# Fitting a nanobody to the greasy, charge-rimmed face of RlmH

The surface to be covered is a broad, mostly greasy patch with charges around its edge. Two helices supply much of it, a strand and several loops frame it, and the tail of the chain closes one side. It belongs to ribosomal RNA large subunit methyltransferase H (RlmH) from the Terrabacteria group, an enzyme that methylates ribosomal RNA. The binder is a nanobody, a single antibody domain that reaches its target mainly through three variable loops, CDR1, CDR2 and CDR3.

All structures and outcomes here are computed, not measured: a structural model makes these effects likely, but no experiment has checked them.

Target sequence: MKIIAVGKIKKKYFLDGIDFYKKQISKLDIIEVRQSNIEKEGKDILAKISERDYVIALDIKGMKYDSESFSKKLEELKLNGNDIVFLIGGSLGLSDEVKNRANERLSFSDFTFPHELFRLILVEQIYRAESILLNKPYHK

Starting nanobody: EVKLVESGGGLVQPGGSLRLSCAASGSISSYLVVGWYRQTPGKQRDLVADIIGEGLLIYGDSVKGRFTISRDNTKNTVYLQMNSLKPEDTAVYYCYGYSYSRGLYWGQGTQVTVSS

Folding the sequences together gives this model.
């Protein structure tokens, strides 16, 4: 699995939280794209995606999941042999070109969060979904 | 629907302690994040402390080692124990929570003033 996110995390406590969960996820790469303008960010994101990737864009207007349905979705994608890529846009959101490439849009609804906290939440949710799939005691 | 109500703020001398409470009207076990931010007038809200998932604790740099966040799921309450308080800790402290189904909720805030 891969996360492509616009911008750097500057606050050490967010980096430490992300590393706490990331090291417990079997295969997760996090790639940062430089914050610039929405069109350039979009092109930089697309350059890091393969045609065969199953692309999940995080968007305010995306589909809502709970932890159980998210875990089931990831299981289905892995069983089908998909390479999963999550996209987190910058403060300007994601370009139309990126949204059109996305196979699915996932909503965390009504963000007033810092983008750094949002990235940490996503990493924790991936860990939780993997724990559900592996029947670990973390979830519940 | 979901209400978060802070309590325990007030005036305290430097070096003193306060315990803030945040009572939720619903189960906090369903939240992905619960925590505290603080705001001084004319400034952005700063992270104080978060509880992520089943118990990852995150602290802002200026409070680490002095403040402790905890929760009691049976009482639907989040706590912030504030020790060794300094004048720069003076702020309105906001409790908040996030869940998939309900989104982001903020309390109305409680004033903490650290002054001699």
């Amino acid at each position: 699995m891969k996360i492509i996110a616009v911008g750097k995390i500057k606050k050490k406590y967010f980096l430490d939280g992300i590393d706490f969960y990331k090291k417990q996820i079997s295969k997760l790469d996090i790639i940062e794209v430089r914050q610039s303008n929405i069109e350039k960010e979009g092109k930089d994101i697309l350059a890091k995606i393969s045609e065969r990737d199953y692309v999940i864009a995080l968007d305010i207007k995306g589909m809502k999941y709970d932890s159980e349905s998210f875990s089931k979705k990831l299981e289905e994608l892995k069983l089908n042999g998909n390479d999963i890529v999550f996209l987190i846009g910058g403060s300007l959101g994601l370009s139309d070109e990126v949204k059109n490439r996305a196979n699915e849009r996932l909503s965390f609804s009504d963000f007033t969060f810092p983008h750094e906290l949002f990235r940490l939440i996503l990493v924790e949710q991936i860990y939780r979904a993997e724990s559900i799939l592996l029947n670990k005691p973390y979830h519940k | 629907e979901v209400k978060l109500v802070e309590s325990g703020g007030g005036l305290v001398q430097p070096g003193g302690s306060l315990r803030l409470s945040c009572a939720a009207s619903g189960s906090i076990s369903s939240y992905l994040v619960v925590g505290w931010y603080r705001q001084t007038p004319g400034k952005q809200r700063d992270l104080v402390a978060d509880i992520i998932g089943e118990g990852l604790l995150i602290y802002g740099d200026s409070v680490k080692g002095r403040f402790t966040i905890s929760r009691d799921n049976t009482k639907n309450t989040v706590y912030l124990q504030m020790n060794s308080l300094k004048p720069e800790d003076t702020a309105v402290y906001y409790c908040y929570g996030y869940s998939y189904s309900r989104g982001l909720y903020w309390g109305q805030g409680t004033q903490v003033t650290v002054s001699s």

Residue numbers simply count along each chain, so the nanobody's do not follow an antibody numbering scheme. On the target, Tyr13, Phe14, Phe20 and Tyr21 offer aromatic surface from one helix, while Leu117, Leu120 and Ile121 offer aliphatic surface from another. Phe70, Phe108 and Phe113 add more aromatic surface. Asp66, Asp110, Glu124, Arg128 and Lys140 bring charge, and Tyr138 sits in the tail.

The starting nanobody has no reliably predicted placement on this surface. Each step below mutates the parent, meaning the best design so far, and compares the result with it.

## Step 1: Leu32 to Ser

The mutation Leu32 to Ser, in CDR1, scores below the parent in silico. It replaces a greasy side chain with a small polar one. Neither version has a trustworthy placement, so no contacts can explain the drop. The starting design stays the parent.

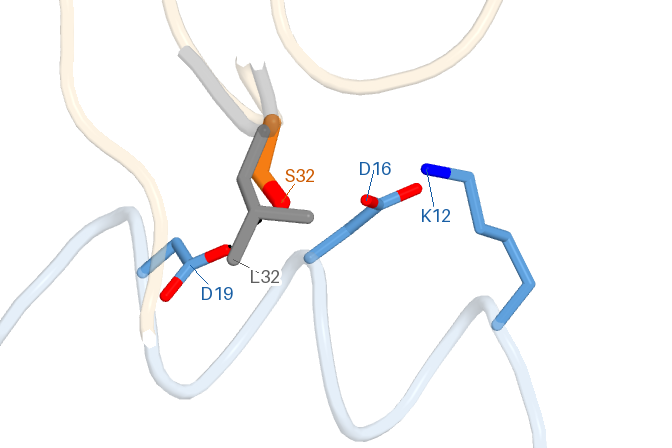
Leu32 to Ser in the nanobody, with the old side chain in gray, the new one in orange and target residues Lys12, Asp16 and Asp19 in blue; the old binder is laid onto the new pose. Dashes in these pictures mark polar contacts in a single prediction; the discussion ignores those that don't recur across predictions.

## Step 2: Leu56 to Ser, Tyr96 to Leu and Tyr98 to Arg

Three mutations arrive together: Leu56 to Ser in CDR2, and Tyr96 to Leu and Tyr98 to Arg in CDR3. The combination is expected to reduce affinity. Between them they remove a greasy side chain and two aromatic rings, and add a positive charge. With no dependable interface before or after, the loss cannot be divided among the three. The parent is unchanged.

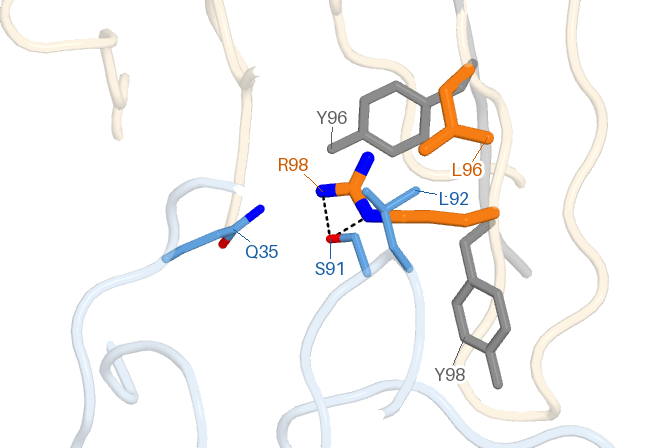
Tyr98 to Arg and Tyr96 to Leu in the nanobody's CDR3, with target residues Gln35, Ser91 and Leu92; the old binder is laid onto the new pose.

## Step 3: Gly53 to Arg, Tyr59 to His and Tyr100 to Phe

This step changes Gly53 to Arg and Tyr59 to His, both in CDR2, along with Tyr100 to Phe in CDR3. The triple mutant underperforms the parent in silico. Tyr100 to Phe is the mildest swap, since it keeps the ring and loses only the hydroxyl; Gly53 to Arg is the most drastic, putting a long charged chain where there was none. The model gives no firm contacts for either design, so which mutation does the harm stays open. The starting design is kept.

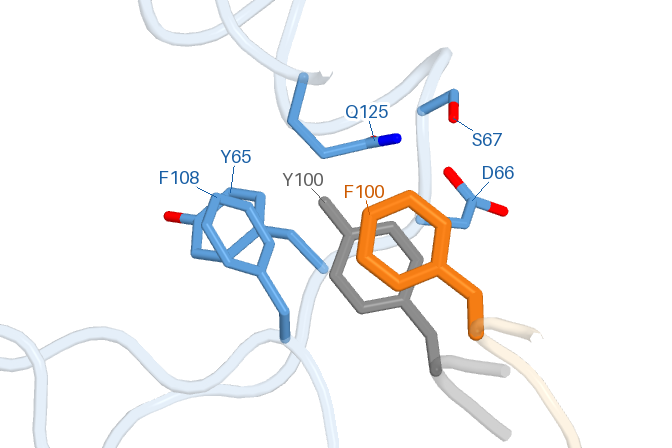
Tyr100 to Phe in the nanobody's CDR3, with target residues Tyr65, Asp66, Ser67, Phe108 and Gln125.

## Step 4: Leu104 to Ile

Predicted binding is reduced by Leu104 to Ile, a single mutation late in CDR3. The two side chains are equally greasy and the same size, differing only in where they branch. Shape could therefore matter here, but without a confident pose that is no more than a possibility. The next step again begins from the starting design.

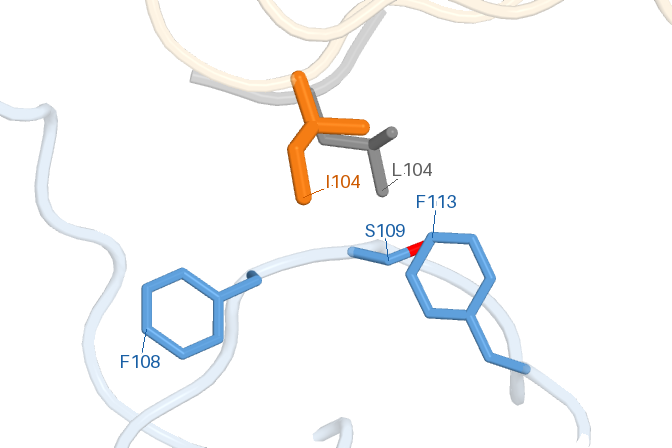
Leu104 to Ile in the nanobody's CDR3, with target residues Phe108, Ser109 and Phe113; the old binder is laid onto the new pose.

## Step 5: Leu32 to Ser, Tyr98 to Trp and Tyr100 to Leu

Leu32 to Ser returns, now joined by Tyr98 to Trp and Tyr100 to Leu, and the trio outperforms the parent by a wide margin. The nanobody now has defined contacts. Ser32 hydrogen-bonds to the target's Gln125 and Arg128. Trp98 lies against Phe108, Phe113, Ile121 and Gln125, and Leu100 nestles among Tyr65, Asp66, Phe70 and Phe108.

A large aromatic and a greasy side chain plausibly suit a patch so rich in phenylalanine. The three mutations came together, however, so none can claim the gain; Leu32 to Ser alone scored lower in step 1. This triple mutant becomes the new parent.

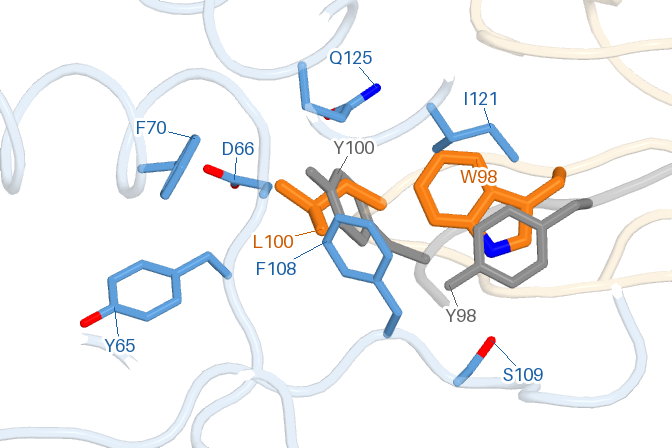
Tyr100 to Leu and Tyr98 to Trp in the nanobody's CDR3, with target residues Tyr65, Asp66, Phe70, Phe108, Ser109, Ile121 and Gln125.

## Step 6: Ser32 to Tyr

Ser32 to Tyr, in CDR1, is expected to reduce affinity greatly. In the parent, Ser32 hydrogen-bonds to the target's Gln125 and Arg128. Tyr32 instead hydrogen-bonds to Ser67 and rests against Arg128.

Other nanobody residues even gain partners: Tyr37 meets Pro114, Leu47 meets Tyr13, and the backbones of Ser101 and the target's Tyr65 hydrogen-bond. The contact list alone thus fails to explain the drop. One inference is that the bulkier ring forces a less favorable arrangement. Ser32 stays in the parent.

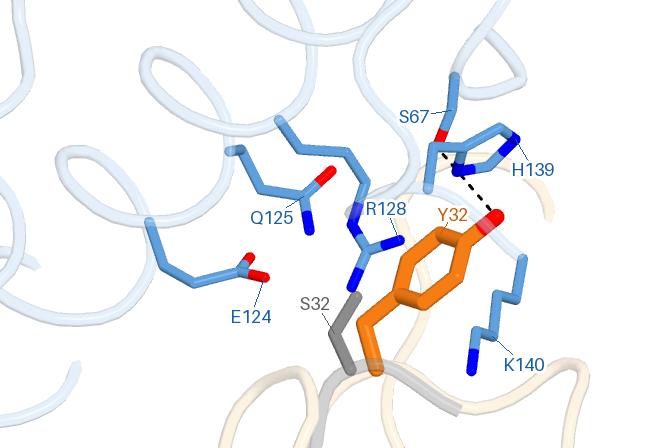
Ser32 to Tyr in the nanobody's CDR1, with target residues Ser67, Glu124, Gln125, Arg128, His139 and Lys140.

## Step 7: Trp98 to Arg

Replacing Trp98 with Arg, in CDR3, puts the design far below the parent. Trp98 sits against the target's Phe108, Phe113, Ile121 and Gln125. With Arg98 the model no longer finds a reliable placement, so there are no new contacts to set beside the old. A likely reason is that a positively charged chain is a poor substitute for an aromatic one beside two phenylalanines and an isoleucine. The parent keeps Trp98.

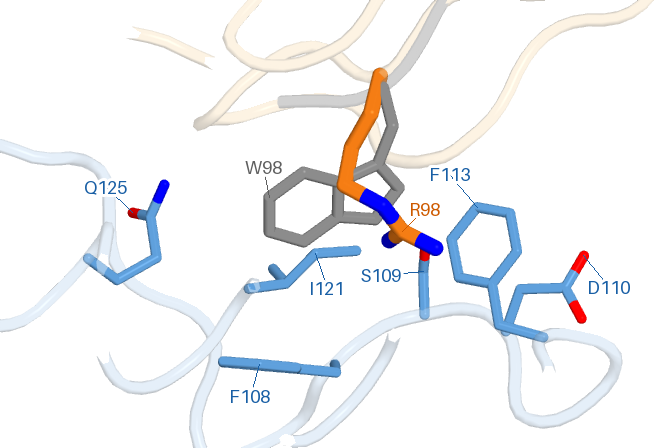
Trp98 to Arg in the nanobody's CDR3, with target residues Phe108, Ser109, Asp110, Phe113, Ile121 and Gln125; the variant is laid onto the earlier design's pose.

## Step 8: Gly53 to Trp

Gly53 to Trp, in CDR2, brings a large predicted loss of binding. Gly53 only grazes the target, near Tyr21, Glu124, Arg128 and Tyr138. Trp is the largest side chain available, and with it the confident placement disappears. The probable problem is size: where glycine already lies close to the target, a bulky ring may have no room. Gly53 is retained.

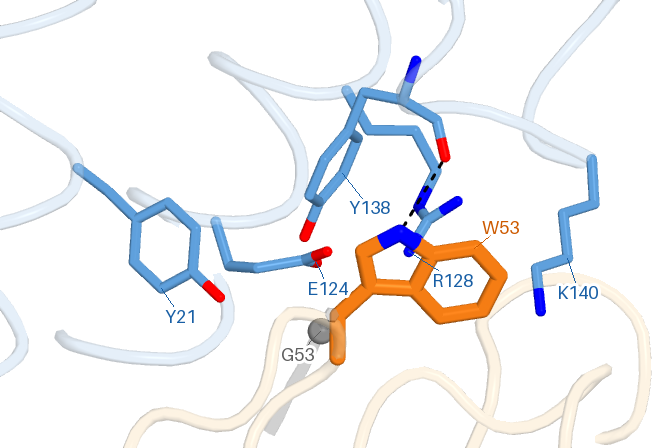
Gly53 to Trp in the nanobody's CDR2, with target residues Tyr21, Glu124, Arg128, Tyr138 and Lys140.

## Step 9: Ser101 to His

The CDR3 mutation Ser101 to His scores far below the parent. Both side chains lie against the target's Asp66, so the local contact survives. Elsewhere, Ser32 gains a hydrogen bond to Glu124, while Leu56 gives up its contact with Leu120.

That lost greasy contact may contribute, but it seems a small change for so large a drop, and the contacts leave most of it unexplained. Ser101 remains.

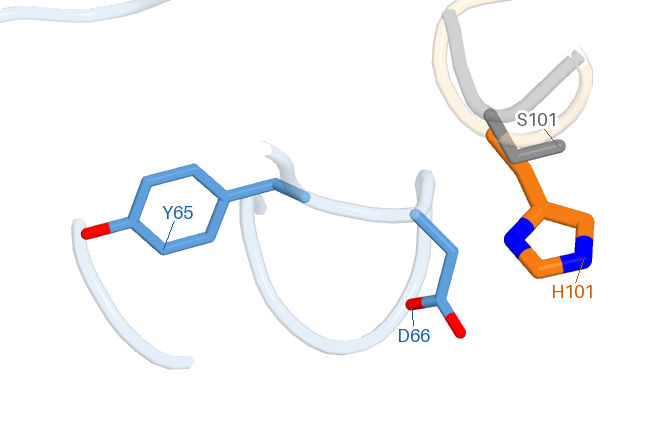
Ser101 to His in the nanobody's CDR3, with target residues Tyr65 and Asp66.

## Step 10: Trp98 to Tyr

Trp98 to Tyr revisits the CDR3 position with another aromatic, and predicted binding is again reduced, though less severely than with Arg. Tyr98 still touches the target's Phe108, Phe113 and Ile121, but it exchanges Gln125 for Ser109.

Around it, Ser32 trades its hydrogen bond to Arg128 for one to Glu124, Leu47 reaches Tyr13, and Leu100 reaches Gln125. An aromatic ring at 98 evidently preserves much of the interface in the model; the larger surface of Trp may account for the remaining difference. Trp98 is carried forward.

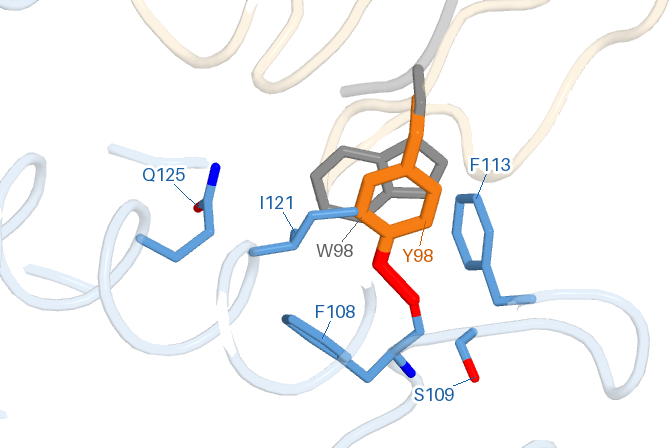
Trp98 to Tyr in the nanobody's CDR3, with target residues Phe108, Ser109, Phe113, Ile121 and Gln125.

## Step 11: Leu104 to Gly

With Leu104 to Gly, in CDR3, predicted binding is essentially unchanged. Leu104 leans on the target's Asp110 and Phe113, whereas Gly104 has no side chain to offer and merely skims Ser109 and Asp110. The likeliest reading is that Leu104's contacts add little in this parent. With no gain to carry forward, Leu104 stays.

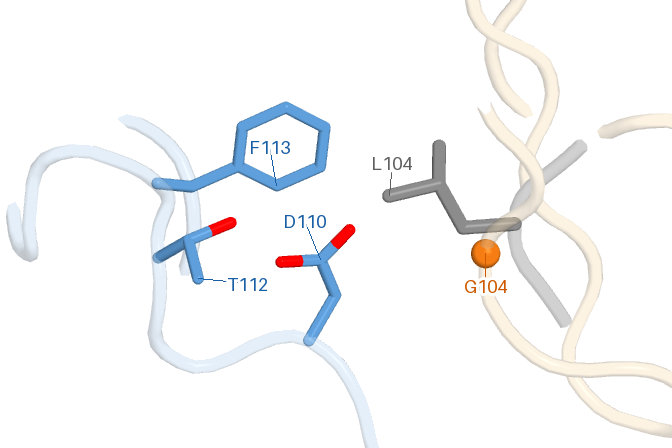
Leu104 to Gly in the nanobody's CDR3, with target residues Asp110, Thr112 and Phe113.

## Step 12: Ser32 to Pro

Ser32 to Pro, in CDR1, scores level with the parent. The hydrogen bonds from Ser32 to the target's Gln125 and Arg128 vanish, leaving Pro32 with only glancing contact with those two residues and Glu124. Since losing them costs nothing visible, these bonds probably contribute little overall, perhaps because polar groups must give up water to form them. The parent keeps Ser32.

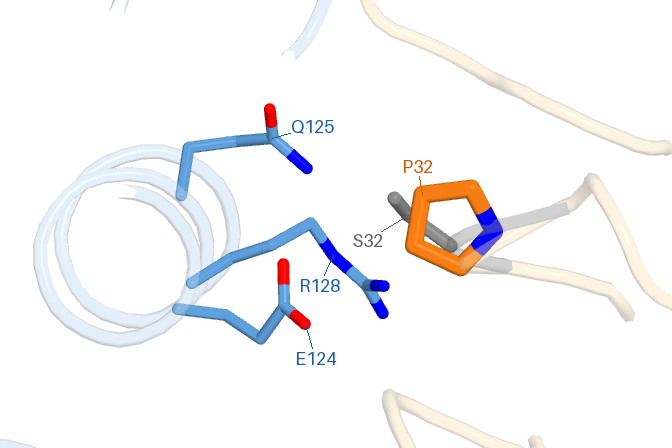
Ser32 to Pro in the nanobody's CDR1, with target residues Glu124, Gln125 and Arg128.

## Step 13: Gly55 to Leu

Gly55 to Leu, in CDR2, is expected to enhance affinity. Gly55 has no steady contact with the target. Leu55 settles against Phe20 and Tyr138, and its backbone hydrogen-bonds to Tyr21.

Its neighbor Glu54 now forms a salt bridge with the target's Arg128 and a backbone hydrogen bond to Tyr138, while Leu47 reaches Tyr13. A plausible reason for the gain is that a greasy side chain covers aromatic surface that glycine leaves bare. Leu55 joins the parent.

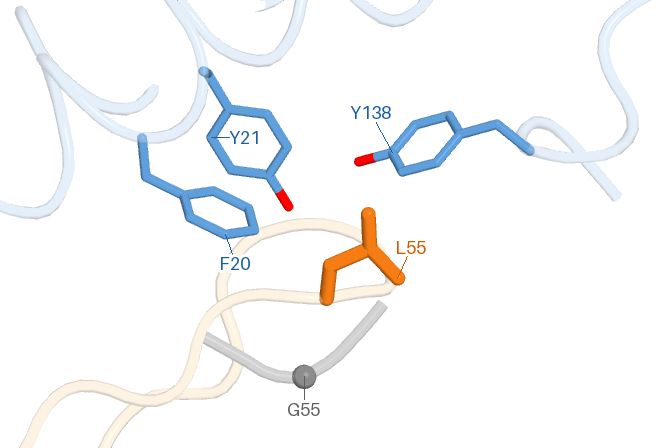
Gly55 to Leu in the nanobody's CDR2, with target residues Phe20, Tyr21 and Tyr138.

## Step 14: Val33 to Ala

Val33 to Ala, in CDR1, outperforms the parent in silico. Val33 and Ala33 both rest on the target's Ile121, so the smaller residue keeps the contact. Meanwhile Tyr37, in the nanobody's framework, gains contact with Leu117, and Ser32 loses its hydrogen bond to Arg128. Trimming the side chain may let the surrounding residues settle closer to the helix. Ala33 enters the parent alongside Leu55.

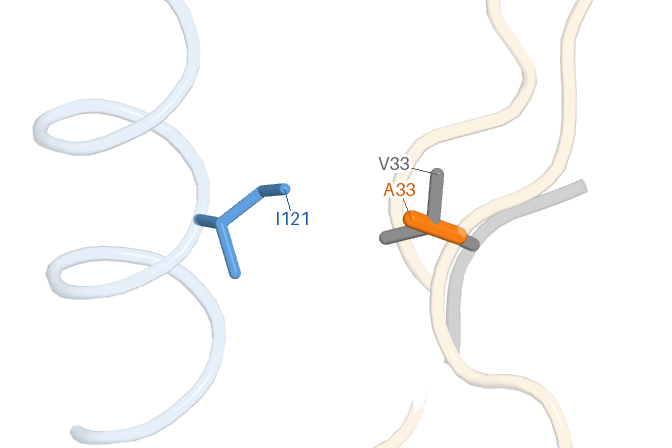
Val33 to Ala in the nanobody's CDR1, with target residue Ile121.

## Step 15: Leu56 to His

Leu56 to His, in CDR2, falls far below the parent. Leu56 is well buried in contacts, touching the target's Gly17, Phe20, Tyr21 and Leu120. His56 leaves the model without a confident pose. The more polar ring is probably a poor replacement for a greasy chain in such surroundings. Leu56 is kept.

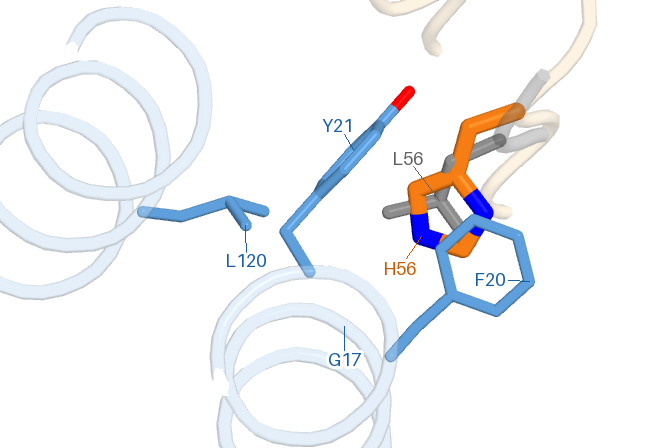
Leu56 to His in the nanobody's CDR2, with target residues Gly17, Phe20, Tyr21 and Leu120; the variant is laid onto the earlier design's pose.

## Step 16: Leu104 to Ala

Leu104 to Ala, in CDR3, is expected to reduce affinity sharply. Leu104 has only a faint contact with the target's Asp110 in this parent, yet with Ala104 the confident placement is lost. So slight a contact does not explain so large an effect, especially as Gly was tolerated here in step 11, in an earlier parent. Leu104 stays.

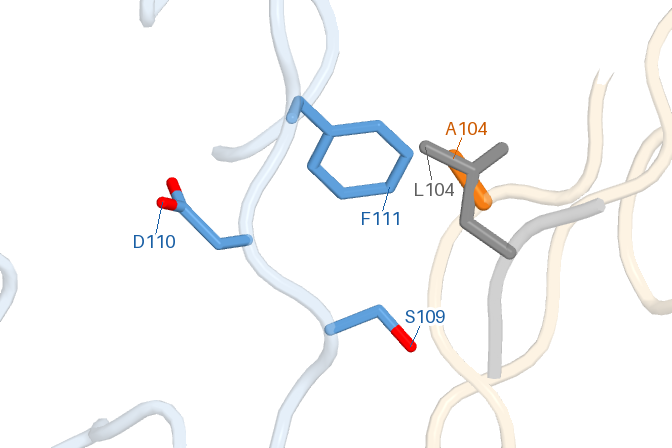
Leu104 to Ala in the nanobody's CDR3, with target residues Ser109, Asp110 and Phe111; the variant is laid onto the earlier design's pose.

## The best design

The best design overall is the parent that emerged from step 14. It carries Ser32, Ala33, Leu55, Trp98 and Leu100, scores far above the starting nanobody, and has a confidently predicted interface.

Final nanobody: EVKLVESGGGLVQPGGSLRLSCAASGSISSYSAVGWYRQTPGKQRDLVADIIGELLLIYGDSVKGRFTISRDNTKNTVYLQMNSLKPEDTAVYYCYGWSLSRGLYWGQGTQVTVSS

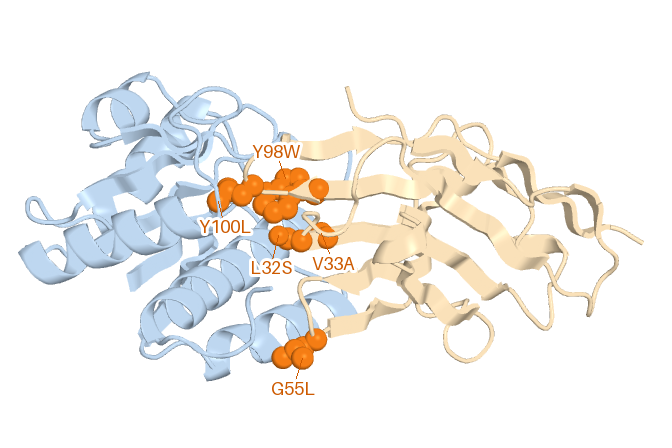
The whole final complex, with the target in pale blue, the nanobody in pale orange, and the side chains that differ from the start shown as orange spheres.

## What this target wants from a binder

The predictions favor a binder that lays greasy and aromatic side chains over the target's patch and meets the charges at its rim. In CDR3, position 98 wants a large aromatic: Trp scores above Tyr, and Arg does far worse. Leu100 fits among Tyr65, Phe70 and Phe108, but it arrived with two other mutations, so its own worth is untested.

In CDR2, Leu55 and Leu56 cover Phe20 and its neighbors. Leu is favored over Gly at 55 and strongly over His at 56. Glu54 faces Arg128 and Lys140, where a negative charge makes sense, although no step varies it. Gly53 is best left small, since Trp there is predicted to be very costly.

In CDR1, small residues are preferred. Ala33 outperforms Val, and at position 32 Ser and Pro score alike while Tyr is much worse, so the hydrogen bonds of Ser32 look dispensable.

Two positions call for caution without a clear reason. Ser101 is strongly preferred to His, although both touch Asp66. Leu104 is the safest choice at its position: no replacement improves on it, but the effects range from none to large depending on the substitute and the parent. What the predictions advise against, then, is charge or added polarity in the greasy center, and bulk where the nanobody already sits close to the target.